# Substitutions in a nanobody directed at the molybdopterin synthase catalytic subunit

The target is the catalytic subunit of molybdopterin synthase.

Target sequence: MALEDVIKKIKSNPEYTKCGMVLYHNGIVRETSRAGDSVKSLKVHVDWPGVENLIEMQKQREGIVDIVLEIYDEKILTPGEDVMVLAVAGDIRPNVKLVLSDTLEAIKTEFTSKEEVLQD

Starting nanobody, numbered sequentially like the target: QVQLAETGGGLVQPGGARTLSCAASESGVIYLDMGWYRQAPGKPRELVAEISIDGRTKYGDSLKGRFTISRDNAANTVNLQMNNLAPEDTALYYCNAVALGGNIIRNYWGQGTQVTVSS

Co-folded model of the target and the binder:
């Protein structure tokens, strides 16, 4: 579903043949928090104007052909469900890895927040 | 923000027919997939039918043949024709759309419309 939609969008790009690599980040709800507590559910809030601008800017970086993002915001998610998919398509590994890392970090630290509900 | 508005629900007798309709509010996005899910009390939400922008359809395992999905890409609407309805078809029916705006793909859900088949 989420990953399939992102893959289809990337492959539909008329410049897809310029790509030597596509990297996909698939964020999933873990059954435990980073602190080790059991997770009941997760909800994500997104600054969509900020994310849209970020993606536009990151697409202009060296070697980048396309960036596609799907996030399940404002929905109660349970362990094992997808939270997001971020794809970065581009010419060669160093360029694609760098842009994926920078884009993912910015999304997680600047443009999203989360509400975790823990098991009692 | 895309909003989905379902119409066509209500009470129907066994063997009857219903057409559900769903309209998407935003014209500036591409609706990659549009479709219908349903949820009966105490059961998980399940796929009823889905239609891609290029017209390919997918139906829930036991529903093919009685239900027909269609879409009007110009109007951003999806319709579900339901024939020969039975009590087990009683459920809350949700419109779903997978929409692409720029480089972002988002899932949208309607609030649901109730179809009740009296036994």
């Amino acid at each position: 579903m989420a990953l399939e939609d992102v893959i289809k969008k990337i492959k539909s790009n008329p410049e897809y043949t310029k790509c030597g690599m596509v990297l996909y980040h698939n964020g999933i709800v873990r059954e435990t928090s980073r602190a080790g507590d059991s997770v009941k559910s997760l909800k994500v809030h997104v600054d969509w104007p900020g994310v849209e601008n970020l993606i536009e800017m990151q697409k202009q970086r060296e070697g980048i052909v396309d960036i596609v993002l799907e996030i399940y915001d404002e929905k109660i998610l349970t362990p094992g469900e997808d939270v997001m998919v971020l794809a970065v398509a581009g010419d060669i590994r160093p360029n694609v890895k760098l842009v994926l890392s920078d884009t993912l970090e910015a999304i997680k630290t600047e443009f999203t927040s989360k509400e975790e509900v823990l098991q009692d | 923000q895309v909003q989905l508005a379902e119409t066509g629900g209500g009470l129907v007798q066994p063997g009857g027919a219903r057409t559900l309709s769903c309209a998407a509010s935003e014209s500036g996005v591409i609706y990659l997939d549009m479709g219908w899910y349903r949820q009966a009390p105490g059961k998980p939400r399940e796929l009823v039918a889905e239609i891609s922008i290029d017209g390919r359809t997918k139906y829930g395992d036991s529903l093919k043949g009685r239900f027909t999905i269609s879409r009007d890409n110009a109007a951003n609407t999806v319709n579900l024709q339901m024939n020969n309805l039975a009590p087990e078809d009683t459920a809350l029916y949700y419109c779903n759309a997978v929409a692409l705006g720029g480089n972002i793909i988002r899932n949208y859900w309607g609030q649901g419309t109730q179809v009740t088949v009296s036994s």

All structures and changes in binding described here come from computation, not experiment.

## N to W at position 103, I to Y at 105 and N to R at 107

The first round alters the nanobody's CDR3. N103 lies against target I55 and K59 and hydrogen-bonds to K59, D66 and the I67 backbone. I105 contacts target D5, V6, V68 and E70, while N107 bonds to target E70 and rests on Y72.

The variant scores far below its parent, the starting design, and cannot be placed reliably. Larger side chains may crowd a segment whose backbone pairs with the target strand at L69.

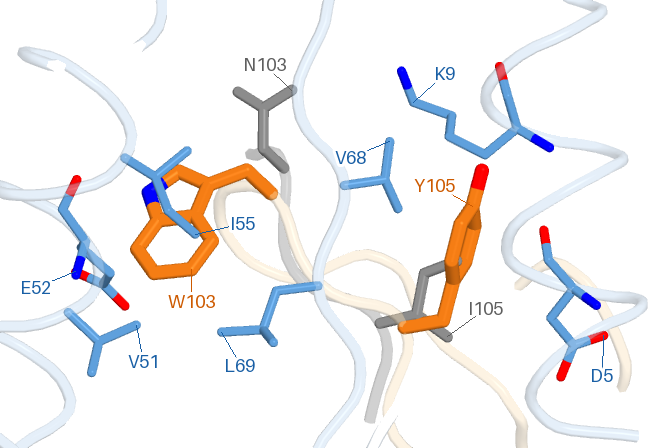
N to W at position 103 and I to Y at 105, overlaid on the parent's pose near target D5, I55 and L69, with old side chains gray, new ones orange and target residues blue. These views use one predicted model apiece and draw its polar contacts as dashes; the description keeps to bonds found in a majority of the models.

## D to P at position 33 and R to H at 106

In CDR1, D33 sits near the like-charged target D5. In CDR3, R106 leans on target W48 and forms a salt bridge with D73.

Together the substitutions are predicted to be very harmful, and the pose becomes uncertain. Proline removes a possible repulsion but could distort CDR1, and histidine is shorter than arginine and mostly uncharged.

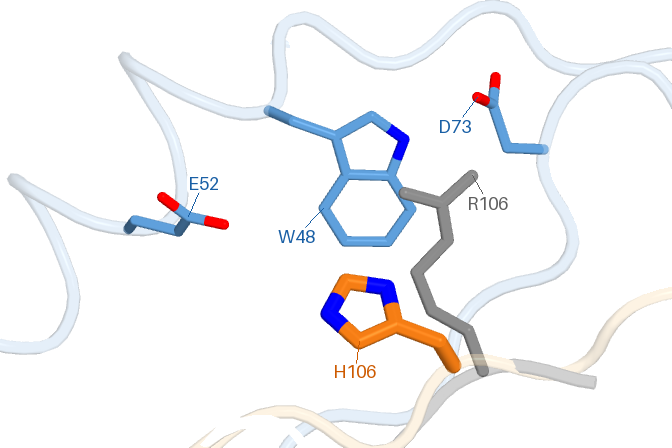
R to H at position 106, with target W48, E52 and D73.

## R to W at position 56 and R to H at 106

R56, in CDR2, has no consistent target partner, whereas R106 meets target W48 and D73.

This pair is predicted to diminish binding and yields no dependable pose. Suspicion falls on position 106, shared with the previous round, but histidine is not tested alone.

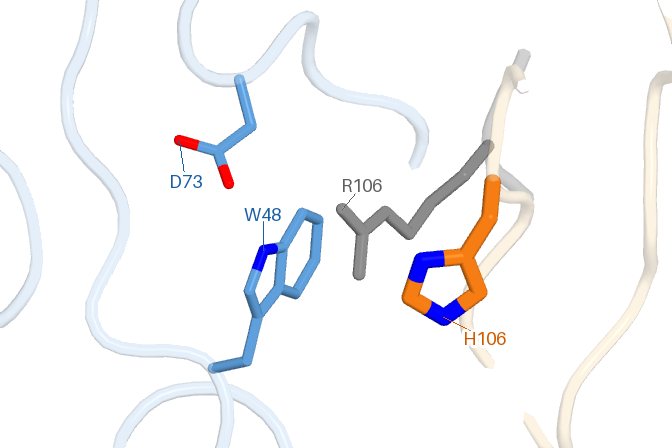
R to H at position 106, beside target W48 and D73.

## R to S at position 106

Here only R106, with its contacts to target W48 and D73, is replaced.

Serine is computed to be unfavorable, leaving the nanobody's placement unresolved. It is probably too short to cover the tryptophan ring, and it has no charge to offer the aspartate.

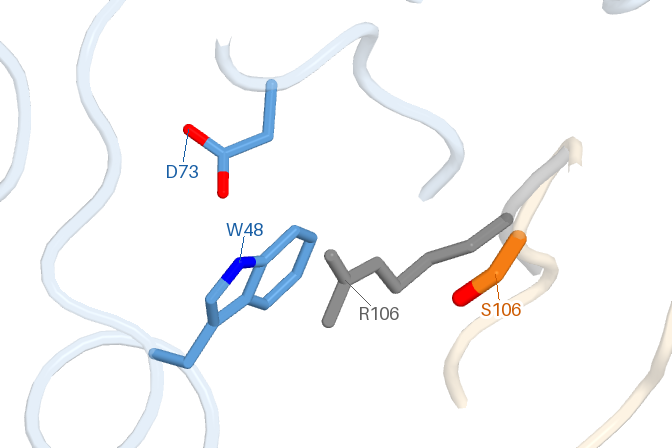
R to S at position 106, with target W48 and D73.

## R to F at position 56, V to M at 98 and R to W at 106

R56 lacks a regular partner, V98 in CDR3 grazes target D5, and R106 engages target W48 and D73.

The combination is predicted to destabilize the complex severely, and no trustworthy pose emerges. A rigid ring may be a poor stand-in for the flexible R106, although the other substitutions could contribute.

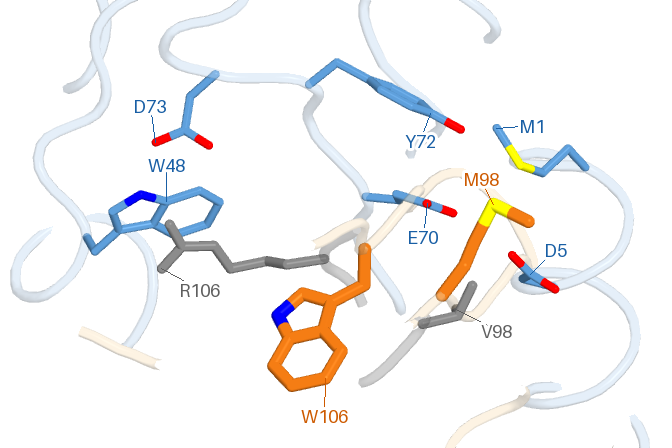
R to W at position 106 and V to M at 98, overlaid on the parent's pose near target D5, W48 and D73.

## V to A at position 98 and N to T at 107

V98 only brushes target D5, while N107 bonds to target E70 and lies against Y72.

The substitutions are predicted to be harmless but bring no gain, so the parent is kept. A98 still skims D5, and T107 retains Y72 without bonding to E70, suggesting that this bond is dispensable.

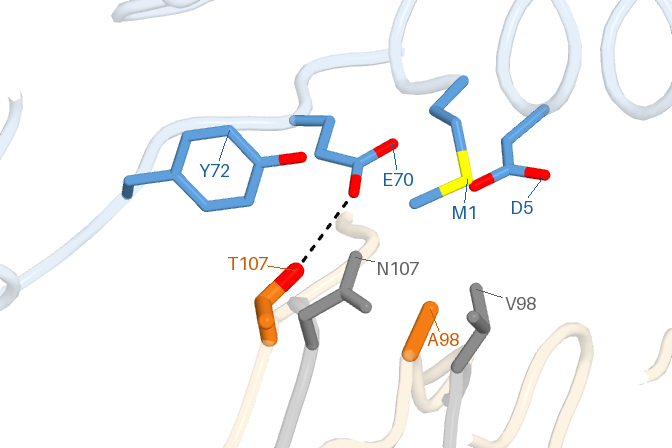
N to T at position 107 and V to A at 98, with target D5, E70 and Y72.

## I to L at positions 104 and 105

In CDR3, I104 nestles against target W48, E52 and I55, and I105 against target D5, V6, V68 and E70.

The double leucine variant scores below the parent and lacks a reliable pose. Since size and hydrophobicity are preserved, shape may matter: isoleucine branches nearer the backbone and favors the extended conformation of strand pairing.

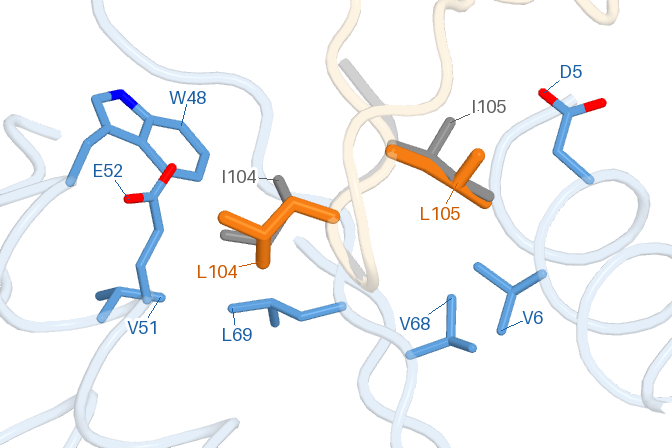
I to L at positions 104 and 105, with target V6, W48, E52 and V68.

## L to I at position 100, I to L at 104 and R to V at 106

L100, also in CDR3, rests on target K9. I104 touches target W48, E52 and I55, and R106 meets W48 and D73.

Predicted binding diminishes, and the model settles on no clear arrangement. Positions 104 and 106 both figure in earlier setbacks, but the three effects cannot be separated here.

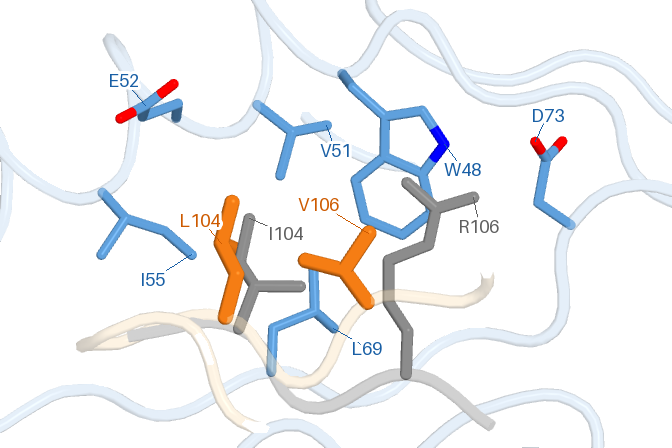
I to L at position 104 and R to V at 106, with target W48, I55 and D73.

## R to D at position 56

This round reverses the charge of R56, which makes no lasting contact with the target.

The variant scores about level with the parent and is not adopted. D56 likewise finds no regular partner, so the position seems peripheral.

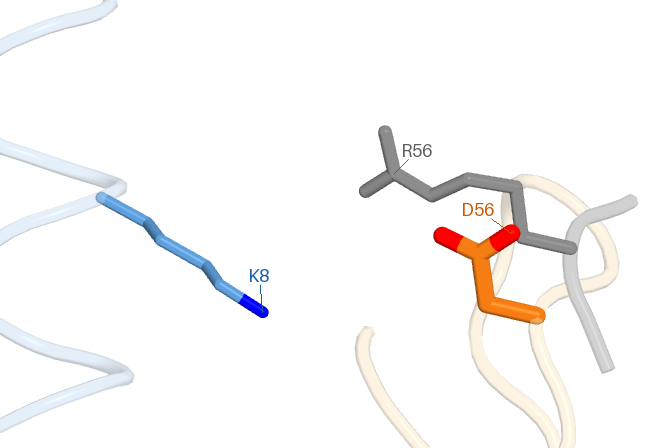
R to D at position 56, with target K8.

## N to V at position 103 and I to K at 105

N103 hydrogen-bonds to target K59, D66 and I67, and I105 covers target V6 and V68 between D5 and E70.

The pair is computed to be highly unfavorable, with no credible pose. Valine cannot make side-chain hydrogen bonds, and lysine, despite the nearby acids, may sit poorly against the target's valines.

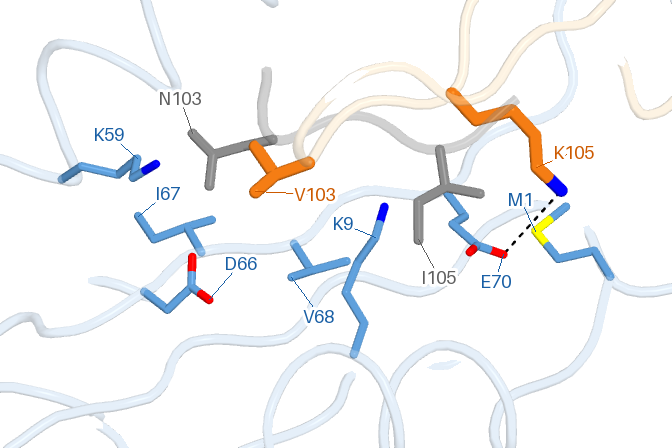
N to V at position 103 and I to K at 105, with target K59, D66, V68 and E70.

## L to I at position 100

L100, which lies against target K9, is now replaced by itself.

Isoleucine is predicted to be helpful, and this variant becomes the parent. I100 touches the same lysine, so the contacts do not explain the gain. The earlier setback involving it probably arose at position 104 or 106.

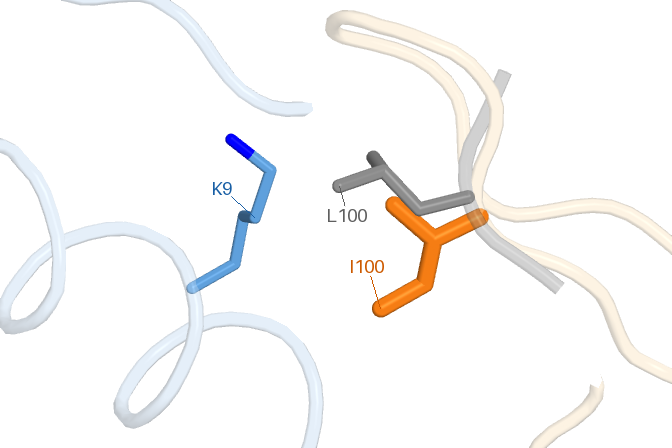
L to I at position 100, beside target K9.

## N to L at position 96, G to D at 102 and R to H at 106

Within CDR3 of the new parent, N96 and G102 make only glancing contact with target K75 and K9, respectively. R106 rests on target W48.

The trio is predicted to boost binding greatly, and all three substitutions are carried forward. L96 settles against K75, D102 still only grazes K9, and H106 keeps W48. Nanobody Y37 now touches target K75, and nanobody E50 and K58 gain salt bridges to target K75 and E81, while I105 loses target V6. The broader interface may account for the gain, but this round cannot assign it to one substitution.

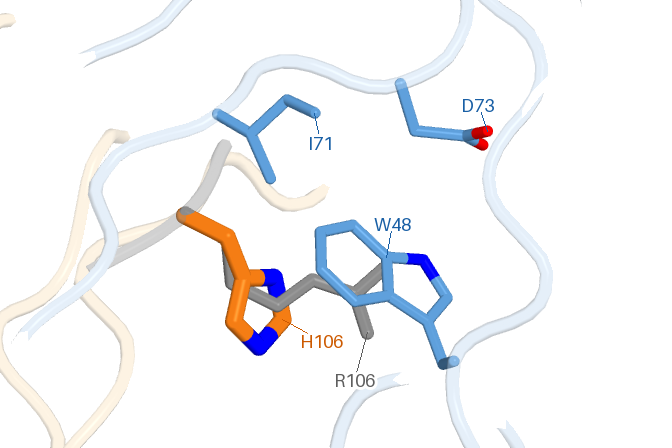
R to H at position 106, with target W48, I71 and D73.

## D to G at position 102

This reversion removes D102, whose only contact is a light one with target K9.

The variant scores far below the parent and loses its well-defined pose, so D102 stays. So slight a contact hardly explains its importance. Aspartate may restrain a loop that glycine leaves flexible, or be attracted to the lysine's charge.

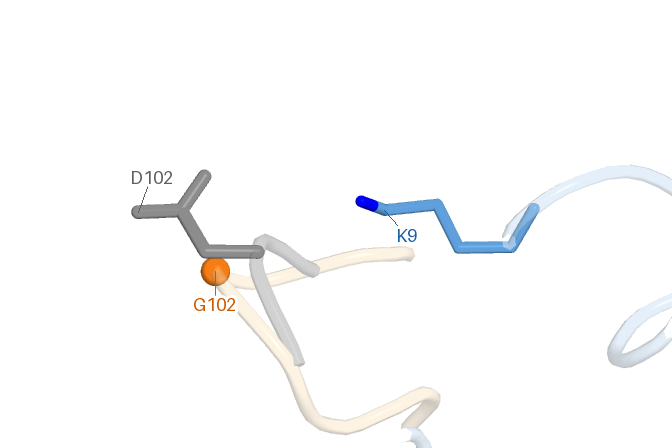
D to G at position 102, beside target K9.

## L to N at position 96 and H to R at 106

Two starting residues return, replacing L96, which lies on target K75, and H106, which lies on target W48.

The double reversion is predicted to stabilize the complex and becomes the parent. R106 keeps W48, while N96 has no consistent partner and nanobody W109 loses target K75. These contacts do not explain the improvement, but the result singles out D102 as the source of the earlier large gain.

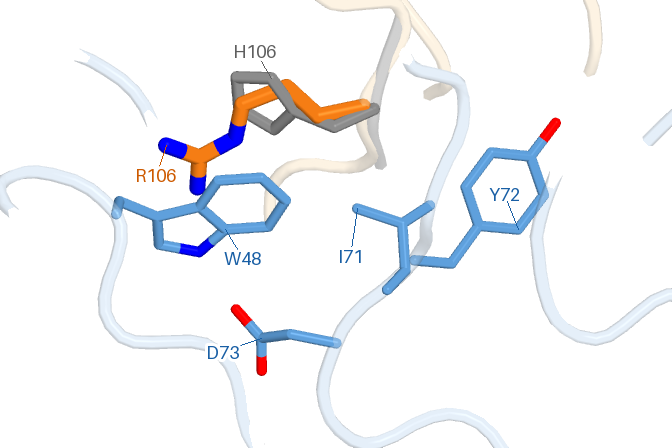
H to R at position 106, with target W48, Y72 and D73.

## I to F at position 104

In this parent, I104 sits against E52 and I55 of a target helix.

Phenylalanine is predicted to be very harmful. It reaches more of the target, adding W48, V51 and L69, and new contacts appear elsewhere, including a salt bridge from R106 to target E52. However, E50 loses its salt bridge to target K75, V98 leaves target Y72, and I105 loses its backbone bond to target I71. The ring appears to wedge the nanobody out of position.

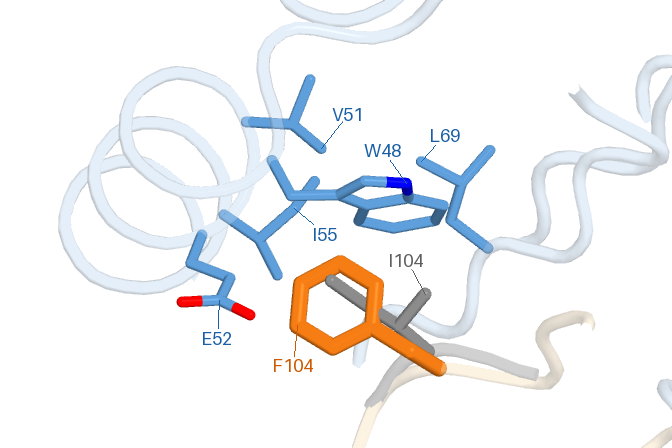
I to F at position 104, with target W48, V51, E52, I55 and L69.

## E to L at position 50 and R to L at 106

E50, in CDR2, forms a salt bridge with target K75, and R106 covers target W48.

The two leucines are predicted to diminish binding sharply, and the pose is indeterminate. Removing the charge partner of K75 is a plausible cause, though losing R106 may also count.

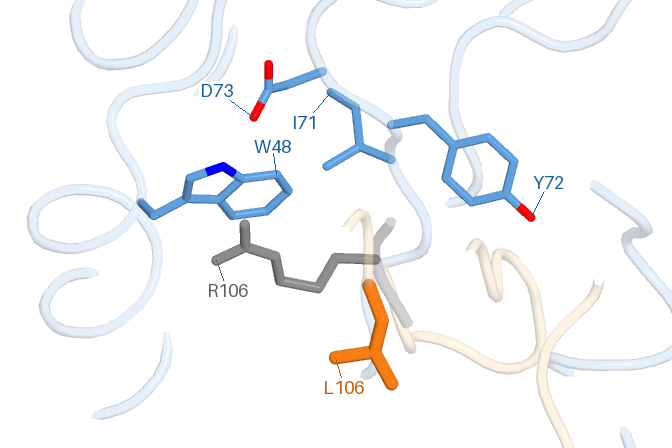
R to L at position 106, overlaid on the parent's pose near target W48, Y72 and D73.

## N to Q at position 103

N103 lies against target I55 and K59 and hydrogen-bonds to K59, D66 and the I67 backbone.

Glutamine scores below the parent. It retains the packing and the backbone pairing with target L69 but loses the other three hydrogen bonds, presumably because its extra methylene displaces the amide.

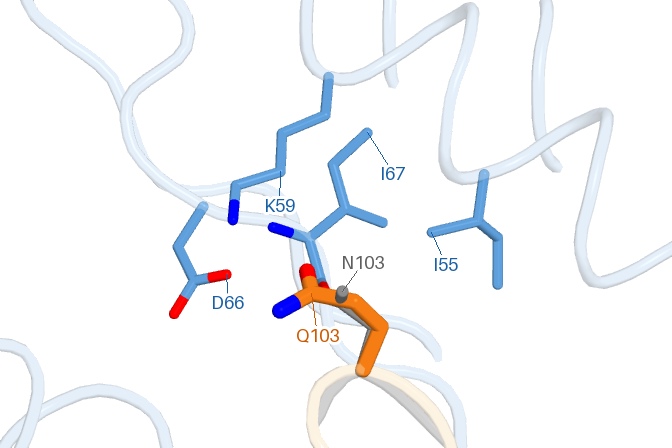
N to Q at position 103, with target I55, K59, D66 and I67.

## The resulting design and the target's preferences

The best design differs from the start by L to I at position 100 and G to D at position 102. It scores far above the starting nanobody and has a confidently modelled interface.

Final sequence: QVQLAETGGGLVQPGGARTLSCAASESGVIYLDMGWYRQAPGKPRELVAEISIDGRTKYGDSLKGRFTISRDNAANTVNLQMNNLAPEDTALYYCNAVAIGDNIIRNYWGQGTQVTVSS

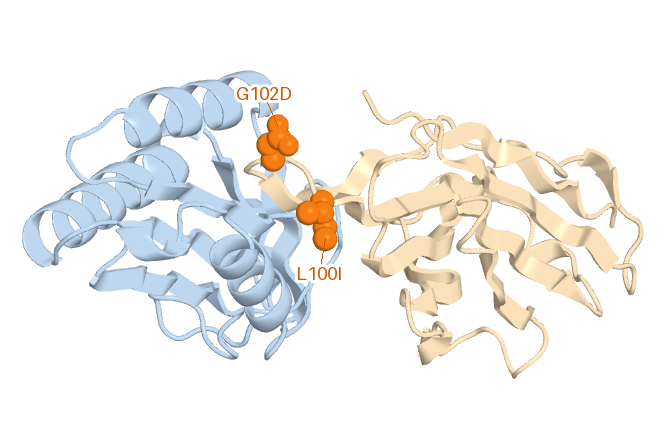
The final complex, with the target pale blue, the nanobody pale orange and side chains differing from the start as orange spheres.

The predictions favor a CDR3 whose backbone pairs with target L69 and I71 through positions 103 and 105. Position 103 suits asparagine, which bonds to target K59, D66 and I67. Isoleucine is preferred at 104, against the target helix, and appears suitable at 105. Near target K9, the predictions favor isoleucine at 100 and especially aspartate at 102, whose modelled bond to that lysine uses its backbone.

Arginine is the best-supported residue at 106, over target W48, although histidine can maintain that contact. Nanobody E50 and Y37 complement target K75, while V98 and N107 rest on target Y72. Position 56 tolerates aspartate, and 98 and 107 accepted smaller residues in the starting design.

The predictions argue against glycine at 102, a longer amide at 103, a bulky ring at 104 and serine at 106. On this target, additional contacts seem worth little if they disturb the backbone pairing and the polar bonds around it.